The binder covers a mostly polar patch of its target, where several loops meet short stretches of helix. Backbone groups lie exposed in the loops, a leucine and a proline offer small greasy footholds, and arginines add positive charge around them. The target is a protein-tyrosine-phosphatase from Hyphomicrobiales, and the binder is a 79-residue minibinder. Every structure, contact and outcome here is computed by a structure prediction model scoring the interface, not measured.

Target sequence: MKTVLFLCTGNYYRSRFAEQVFDDRAARLSVPWRATSRALSLERGSGNVGPISRFAADALRRMGLEPSSRLPQQATTADLQRADLVVALKDAEHRPLLAERFSAWSAEHLADVVFWDVDDIDVLDPASALSRIEANVGALCETLRIAPHDRT

Starting binder sequence: MSKLEKKIKEVEELAENIIKDAGEDFKEIISIIKNPDKFKSKKSFEQVLIDLVEGTILDLKQWINSLFKKIEAVIKAAQ

Folding the sequences together gives this model.
Amino acid sequence: MKTVLFLCTGNYYRSRFAEQVFDDRAARLSVPWRATSRALSLERGSGNVGPISRFAADALRRMGLEPSSRLPQQATTADLQRADLVVALKDAEHRPLLAERFSAWSAEHLADVVFWDVDDIDVLDPASALSRIEANVGALCETLRIAPHDRT
Amino acid sequence: MSKLEKKIKEVEELAENIIKDAGEDFKEIISIIKNPDKFKSKKSFEQVLIDLVEGTILDLKQWINSLFKKIEAVIKAAQ
């Protein structure tokens, strides 16, 4: 079972939605991958209350999924080392955070990170952001489904 | 359920989640401590462990702050 790690700044909204949608879609498509998610800079989410953004929770429920009660978690080097694929939700926002906070890991692996273009709520409305995440997750699952099996 | 009762329930649920998730963070730290020979070097072991401890500290700070905000909402609802 391979692991994709989704990263956003606070692990409260974008990466939480991506995680649960990925697990649902990968299961439906019999793709042998599982998702997890972490915050690149959890302290920047000091205003976040509860386990998950109401926007993400509402969207998950509309999809028939139960929002996770897991609390936002700070990424560690161990999380990055365990992941088979790392996906960061917004290049301009998350590339500098990865390089700064995880400089040793980034020196070796930053070129392998998949960067998406999903802005936080201060720039992009939730309906648009969540729709983009759902589409990107779908495309990722399809890519992983047709990948050669000898890519272990 | 009244507004006050709902907010009290939210505090209870958040506290239970904090206990559960903190337990998982501590278990990971303990797992690393018990297996130092799984690391290529002492320096690598120390860096991973320090990073896990710092991550746990950040998690707990955020989670407890979130609980405090929920408790403030209870206090306001009780007034």

Two binder helices do the work. In the first, N17, I18 and D21 gather around the target's L71, D25 hydrogen-bonds to Q73, and E28 forms a salt bridge with R82. In the second, D51 and L52 meet T76 and T77, D59 and W63 hold the loop from P72 to Q74, and Q62, N65, S66, K69 and K70 face the stretch from L42 to G50. This design is the first incumbent.

### L52E

Binder L52 rests against the target's T76, a residue with a hydroxyl group. What happens when L52E swaps that greasy side chain for an acidic one?

The edit is favored by the calculation, and E52 joins the incumbent. It still touches T76 and now hydrogen-bonds to it, which leucine cannot do; that probably explains the gain. Elsewhere, V48 reaches A78, while hydrogen bonds from Q62, N65 and S66 to the loop at S46 to G50 disappear.

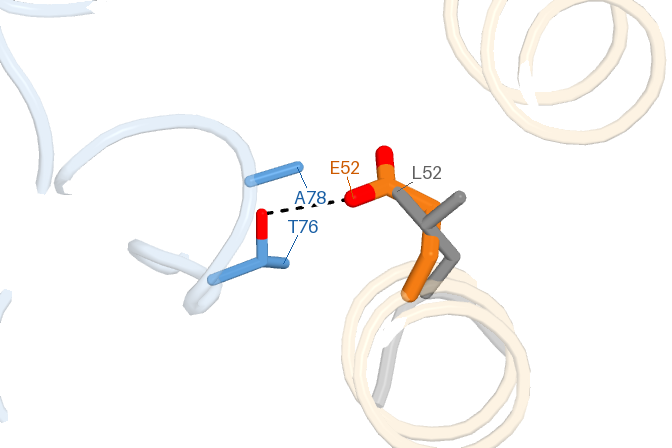
Close-up of L52E, with the old side chain in gray, the new one in orange, and target residues T76 and A78 in blue. The close-ups each come from a single predicted structure, whose polar contacts are dashed; the text follows the consensus of the predictions, so the two can differ.

### Q62H

Q62 lies against the target's L42 and hydrogen-bonds to the backbone of G45. Can histidine, also polar but with an aromatic ring, take over in Q62H?

The calculation strongly disfavors it, so glutamine stays. H62 touches L42, G45 and S46 but has no hydrogen bond to G45, and losing that bond is a likely part of the cost. I18 also leaves L71, and K69 loses its hydrogen bond to the backbone of S46.

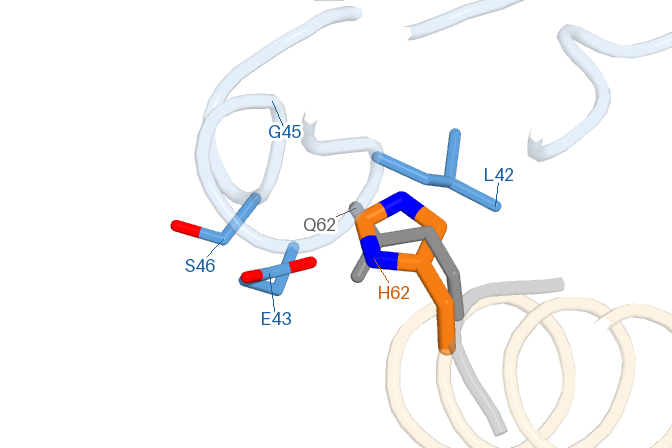
Close-up of Q62H beside target residues L42, E43, G45 and S46.

### K69F

K69 hydrogen-bonds to the backbone of the target's S46. How much does the prediction depend on that bond, if K69F puts a greasy ring there instead?

Hardly at all: the edit is neither favored nor disfavored, and the incumbent keeps its lysine. F69 finds no lasting contact with the target. The lysine's bond therefore seems to contribute little to the predicted binding.

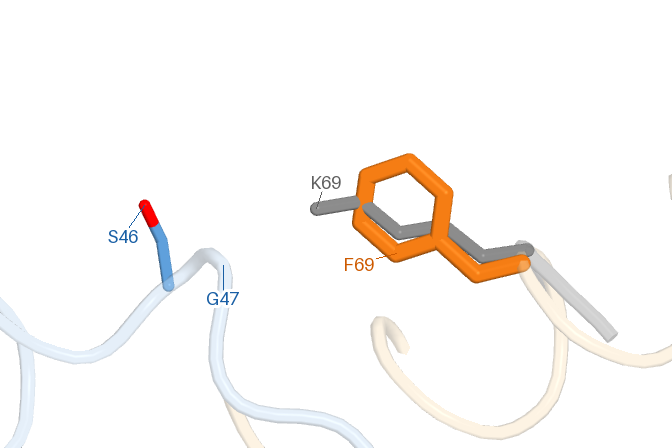
Close-up of K69F beside target residues S46 and G47.

### D21W/W63V

Both of these positions meet the target's L71. D21 also touches R70 and hydrogen-bonds to the backbone of L71, while W63 hydrogen-bonds to the backbone of P72. Does the site accept a large aromatic at one position and a small greasy residue at the other?

This pair is strongly disfavored by the calculation, and neither edit is kept. The model no longer settles on a reliable placement for the binder, so there are no new contacts to interpret. Valine's side chain cannot make tryptophan's hydrogen bond to P72, a plausible part of the loss, but the two edits cannot be separated.

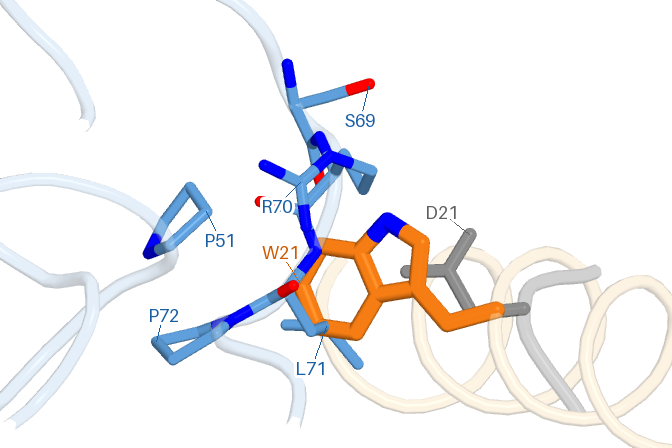
Close-up of D21W, laid onto the earlier design's pose, with target residues P51, S69, R70, L71 and P72.

### E52H/Q62F

E52 hydrogen-bonds to T76, and Q62 combines contact with L42 and a hydrogen bond to the backbone of G45. What if the first becomes histidine and the second a purely greasy ring?

Strongly disfavored, says the calculation, and the incumbent is unchanged. H52 turns from T76 to R82, touching it and hydrogen-bonding to it. F62 lies against L42, E43 and S46, but phenylalanine's side chain cannot hydrogen-bond to G45, which may account for some of the loss. I18, V48 and D51 each lose a contact too, and the pair doesn't show which edit costs more.

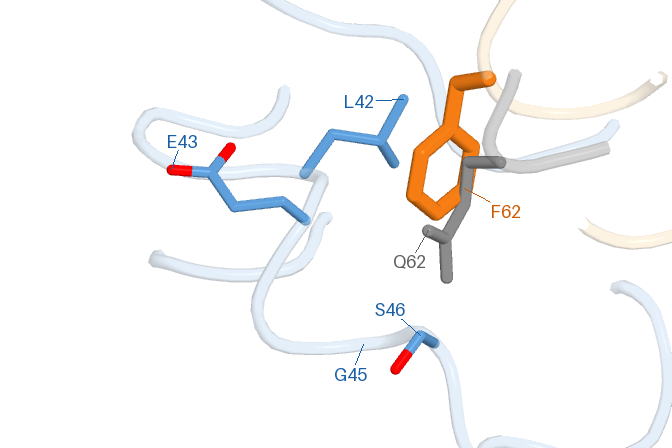
Close-up of Q62F beside target residues L42, E43, G45 and S46.

### D21S/L58M

D21 touches R70 and L71 and hydrogen-bonds to the backbone of L71; L58 sits against L42 and Q74. Would a small hydroxyl residue and a more flexible greasy one do the same jobs?

The calculation strongly disfavors the variant, which is set aside. S21 keeps only a faint contact with L71, and M58 keeps Q74 but loses L42. Q62 gains contacts with L42 and S46, without rescuing the result. Serine may simply be too small to hold the loop at L71, though the methionine could share the blame.

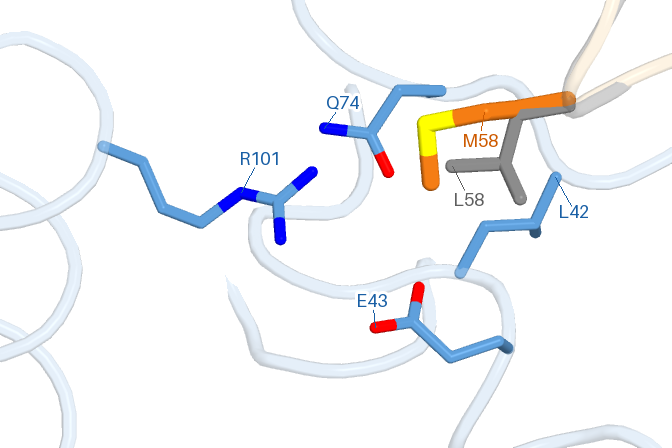
Close-up of L58M beside target residues L42, E43, Q74 and R101.

### N17Y/W63V

N17 touches L71, as does W63, which also hydrogen-bonds to the backbone of P72. Can a tyrosine at 17 make up for a valine at 63?

It cannot, by this prediction: the pair is strongly disfavored, and the incumbent holds. Once again the model gives no dependable placement, so no new contacts can be read. W63V is shared with the D21W variant, and the lost hydrogen bond to P72 is again a reasonable suspect, but no variant tests that edit alone.

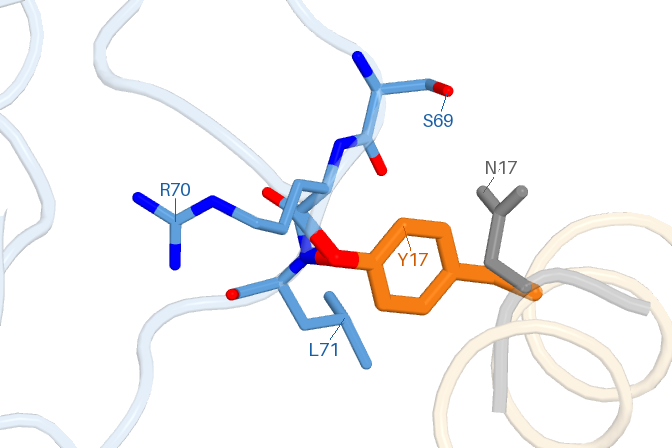
Close-up of N17Y beside target residues S69, R70 and L71.

### S66H

In the incumbent, S66 only grazes the target's N48. Would the larger side chain of S66H find something useful to hold?

It finds a partner, yet the edit is disfavored by the calculation, and serine remains. H66 hydrogen-bonds to the backbone of S46, and Q62 gains a hydrogen bond to the backbone of L42. The contacts do not explain the loss; an added hydrogen bond is no guarantee of a better prediction.

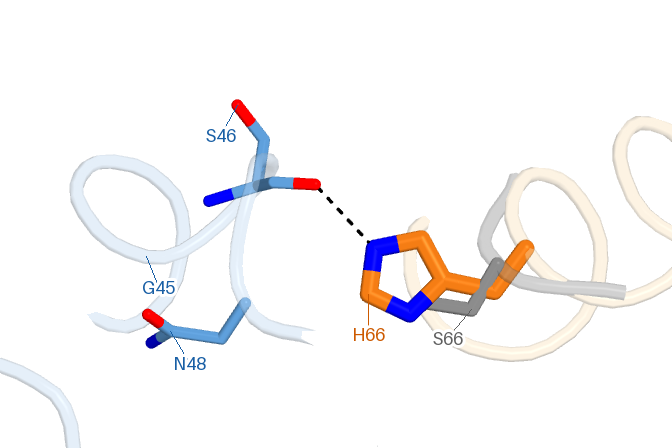
Close-up of S66H beside target residues G45, S46 and N48.

### N17T/G55Q

N17 touches L71, and G55, with no side chain to offer, makes slight contact with Q74 and T76. What do a threonine at 17 and a long polar side chain at 55 bring?

More contacts, but a strongly disfavored variant, so both original residues stay. T17 still meets L71. Q55 lies against Q74 and T76 and hydrogen-bonds to R101, while Q62 adds S46. Nothing in these contacts accounts for the drop, and the two edits cannot be told apart.

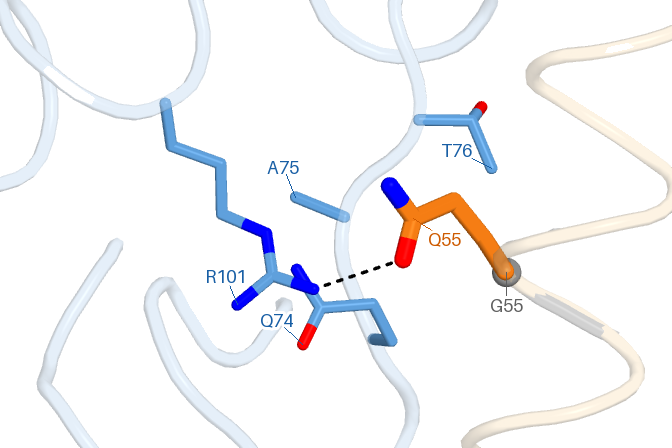
Close-up of G55Q beside target residues Q74, A75, T76 and R101.

### I32D

I32 grazes the target's A78 from the edge of the interface. Does it matter if I32D replaces this greasy residue with a charged one?

The calculation sees no real difference, and isoleucine is retained. D32 has no steady contact with the target. V48 loses A78 and E52 loses its hydrogen bond to T76, while Q62 and S66 regain hydrogen bonds to the backbones of N48 and G50, and W63 touches P72. These gains and losses may offset one another.

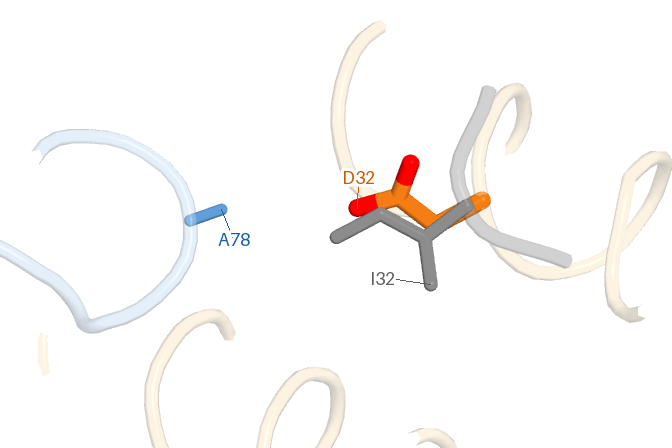
Close-up of I32D beside target residue A78.

### V48I/Q62F

V48 touches A78; Q62 touches L42 and hydrogen-bonds to G45's backbone. Could a slightly larger greasy residue at 48 support phenylalanine at 62?

This combination is strongly disfavored by the calculation, and nothing is carried forward. I48 reaches Q81 as well as A78, and F62 spreads over L42, E43, G45 and S46. Even so, the hydrogen bond to G45 is gone, as in the earlier Q62F variant, and its loss may again matter. I18, D51 and E52 also lose contacts, and V48I itself remains unjudged.

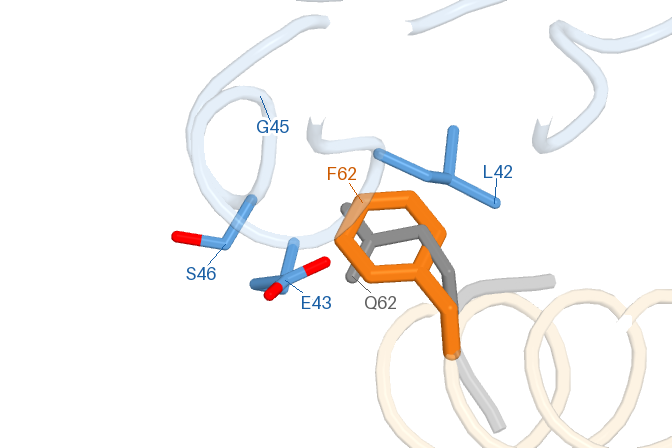
Close-up of Q62F beside target residues L42, E43, G45 and S46.

### D21T/S66G

D21 touches R70 and L71 and hydrogen-bonds to the backbone of L71, while S66 only grazes N48. What follows if the acid becomes threonine and the serine loses its side chain altogether?

The pair is favored by the calculation, and both edits join E52 in a new incumbent. T21 keeps the hydrogen bond to L71 and touches L71 and Q73, though no longer R70. G66 barely meets V49, N17 adds S69, and D51 loses its hydrogen bond to T77's backbone. Threonine is uncharged but can still hydrogen-bond, which may be why it suits this loop; how much the glycine adds is unknown.

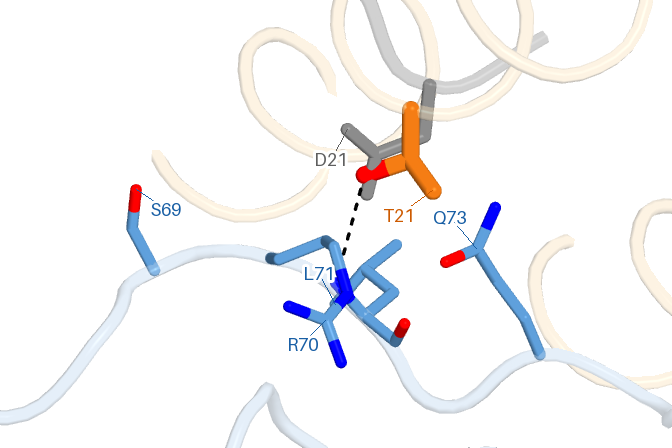
Close-up of D21T beside target residues S69, R70, L71 and Q73.

### E24D/Q47D

E24 makes faint contact with R70 and Q73, and Q47 touches nothing on the target. Does shortening one acid and adding another change anything?

Neither favored nor disfavored, the variant leaves the incumbent as it was. D24 loses the faint contacts, and D47 makes none. D51 shifts slightly, touching T76 and hydrogen-bonding to T77's backbone. Such weak contacts probably carry little of the predicted binding.

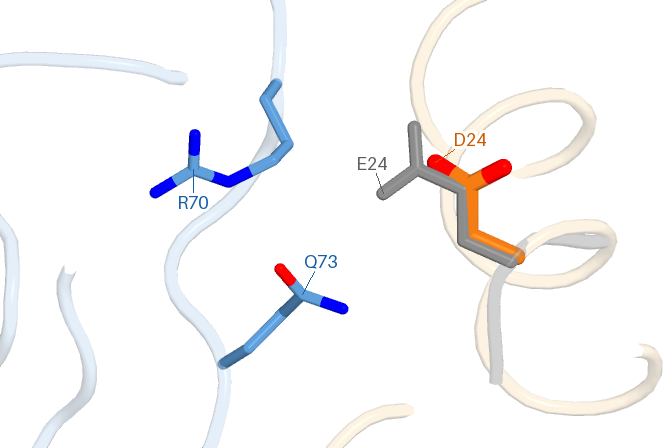
Close-up of E24D beside target residues R70 and Q73.

### S2T/E24D

Here the same shortened acid is paired with an edit at S2, a loop residue away from the target. Is there anything for the prediction to notice?

Apparently not: the calculation rates the variant level with the incumbent, which stays. T2 remains out of contact, and D24 again lets go of R70 and Q73. V48 loses its touch on T77, while D51 trades contact there for a hydrogen bond to its backbone. Edits with so little contact to lose would be expected to change little.

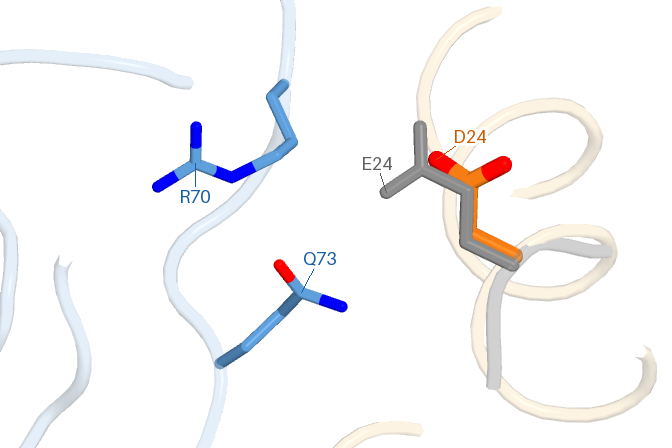
Close-up of E24D beside target residues R70 and Q73.

### K7R/Q62H

K7 is remote from the target, and arginine would keep its positive charge. Q62 now touches L42 and E43, without the hydrogen bond to G45 it had earlier. Does histidine fare differently in this setting?

It does: the pair is neither favored nor disfavored, though it doesn't displace the incumbent. R7 stays clear of the target, while H62 touches L42 and hydrogen-bonds to the backbone of N48. With no G45 bond to lose and a new one gained, histidine may be easier to accommodate.

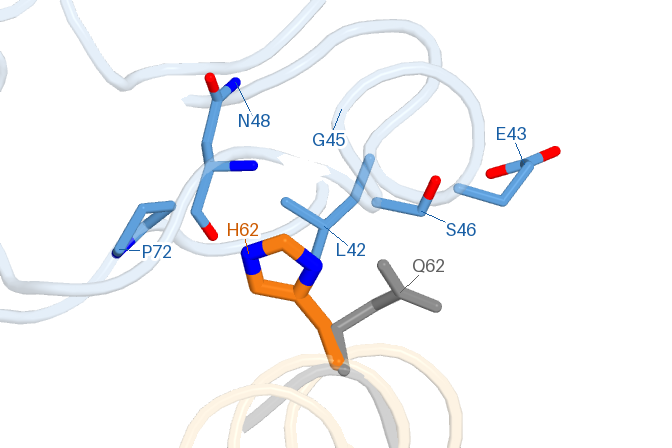
Close-up of Q62H beside target residues L42, E43, G45, S46, N48 and P72.

### E24D/Q62H

Now histidine at 62, replacing a glutamine that touches L42 and E43, meets the shortened acid at 24, where E24 only grazes R70 and Q73. Do two mild changes add up?

The calculation shows no meaningful change, and the incumbent remains. D24 has no steady contact; H62 touches L42, S46 and V49 and hydrogen-bonds to N48's backbone. K69 and K70 lose their contacts with S46 and V49, so the histidine's new contacts may be balanced by losses nearby.

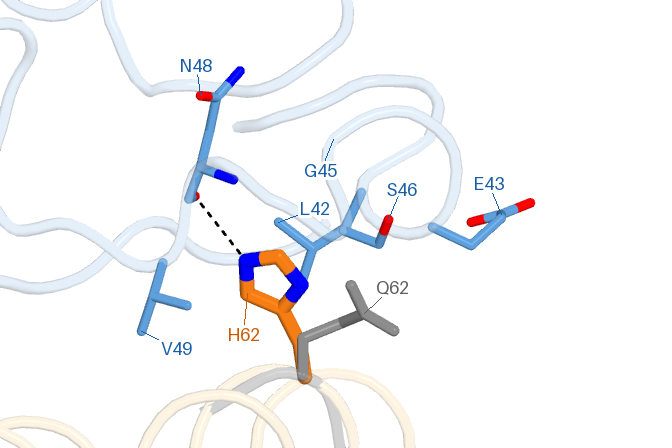
Close-up of Q62H beside target residues L42, E43, G45, S46, N48 and V49.

### E24D/S44Q

S44 makes no steady contact, and E24 still only grazes R70 and Q73. Can a longer polar side chain at 44 reach the target and matter?

It reaches, faintly, but the variant comes out even with the incumbent and is not adopted. Q44 brushes Q81, and D24 again makes no steady contact. A contact this slight probably adds little.

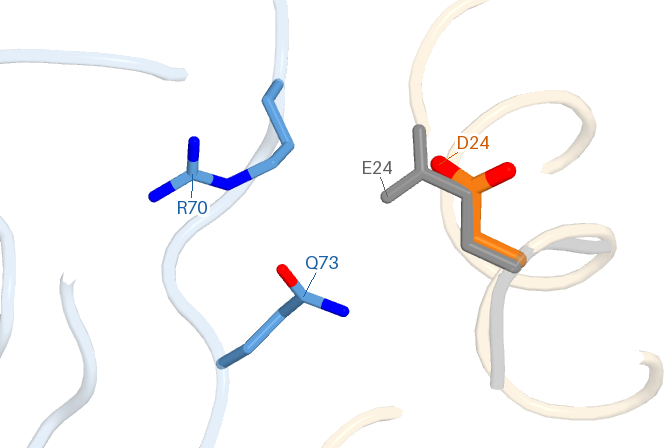
Close-up of E24D beside target residues R70 and Q73.

### D59E

D59 touches Q73 and hydrogen-bonds to the backbone of Q74. D59E keeps the negative charge and lengthens the side chain slightly. Is the charge all that counts?

No: the edit is strongly disfavored by the calculation, and aspartate stays. E59 keeps the hydrogen bond and touches L42, Q73 and Q74, but D51 loses T77, Q62 loses E43, and K69 loses its bond to S46. The longer acid may be a poorer fit in this tight spot.

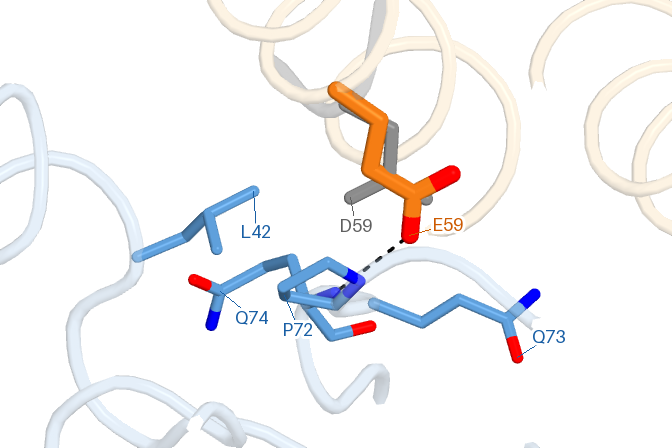
Close-up of D59E beside target residues L42, P72, Q73 and Q74.

### Q62H, alone in the newer background

Q62 touches L42 and E43. With no companion edit, does Q62H behave here as it did in the earlier incumbent?

It is no longer disfavored, but not favored either, so glutamine stays. H62 touches L42, S46 and V49 and hydrogen-bonds to the backbone of N48, while V48 and L58 lose contacts with T77 and L42. The new hydrogen bond may offset those losses, and the contrast with the earlier result shows that an edit's effect depends on its background.

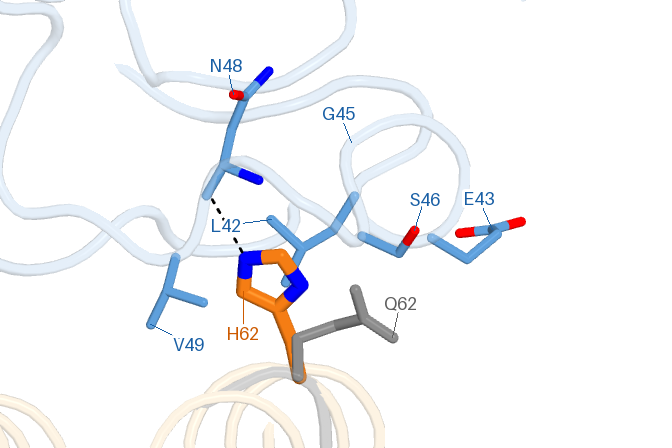
Close-up of Q62H beside target residues L42, E43, G45, S46, N48 and V49.

### The design that stands

The overall best is the incumbent carrying L52E, D21T and S66G. Compared with the starting design, it is strongly favored by the calculation.

Final binder sequence: MSKLEKKIKEVEELAENIIKTAGEDFKEIISIIKNPDKFKSKKSFEQVLIDEVEGTILDLKQWINGLFKKIEAVIKAAQ

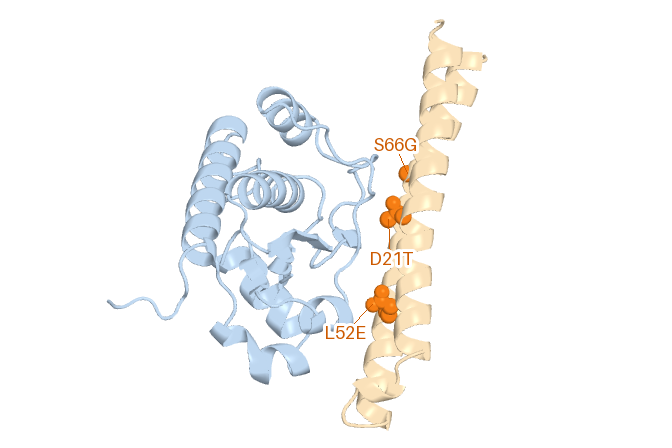
The whole final complex, with the target in pale blue, the binder in pale orange, and the side chains that differ from the start as orange spheres.

### What this target wants from a binder

The predictions favor polar side chains of the right size, set among a few greasy contacts. At 52, facing T76, glutamate is preferred to leucine, the clearest single gain. At 21, beside L71, a small side chain that keeps its hydrogen bond to the loop backbone looks best: threonine does so in a favored pair, while serine and tryptophan appear only in disfavored ones. At 59, aspartate is preferred to glutamate, so charge alone is not enough.

Position 62 favors a side chain that can hydrogen-bond. Glutamine is the safe choice, histidine is tolerated only in the later background, and phenylalanine fails in both pairs that contain it. Tryptophan at 63, against L71 and P72, is best kept, since both variants with valine there fail, though never by that edit alone. Asparagine at 17 also looks worth keeping, with the same caution. At 66, histidine is disfavored, and glycine is accepted alongside D21T.

Positions 24, 32 and 69 appear forgiving to the edits tried. D25 and E28, which pair with Q73 and R82, were never changed, so their importance is untested. Above all, the predictions advise against bulk or extra contacts for their own sake: several variants gain contacts and still lose ground.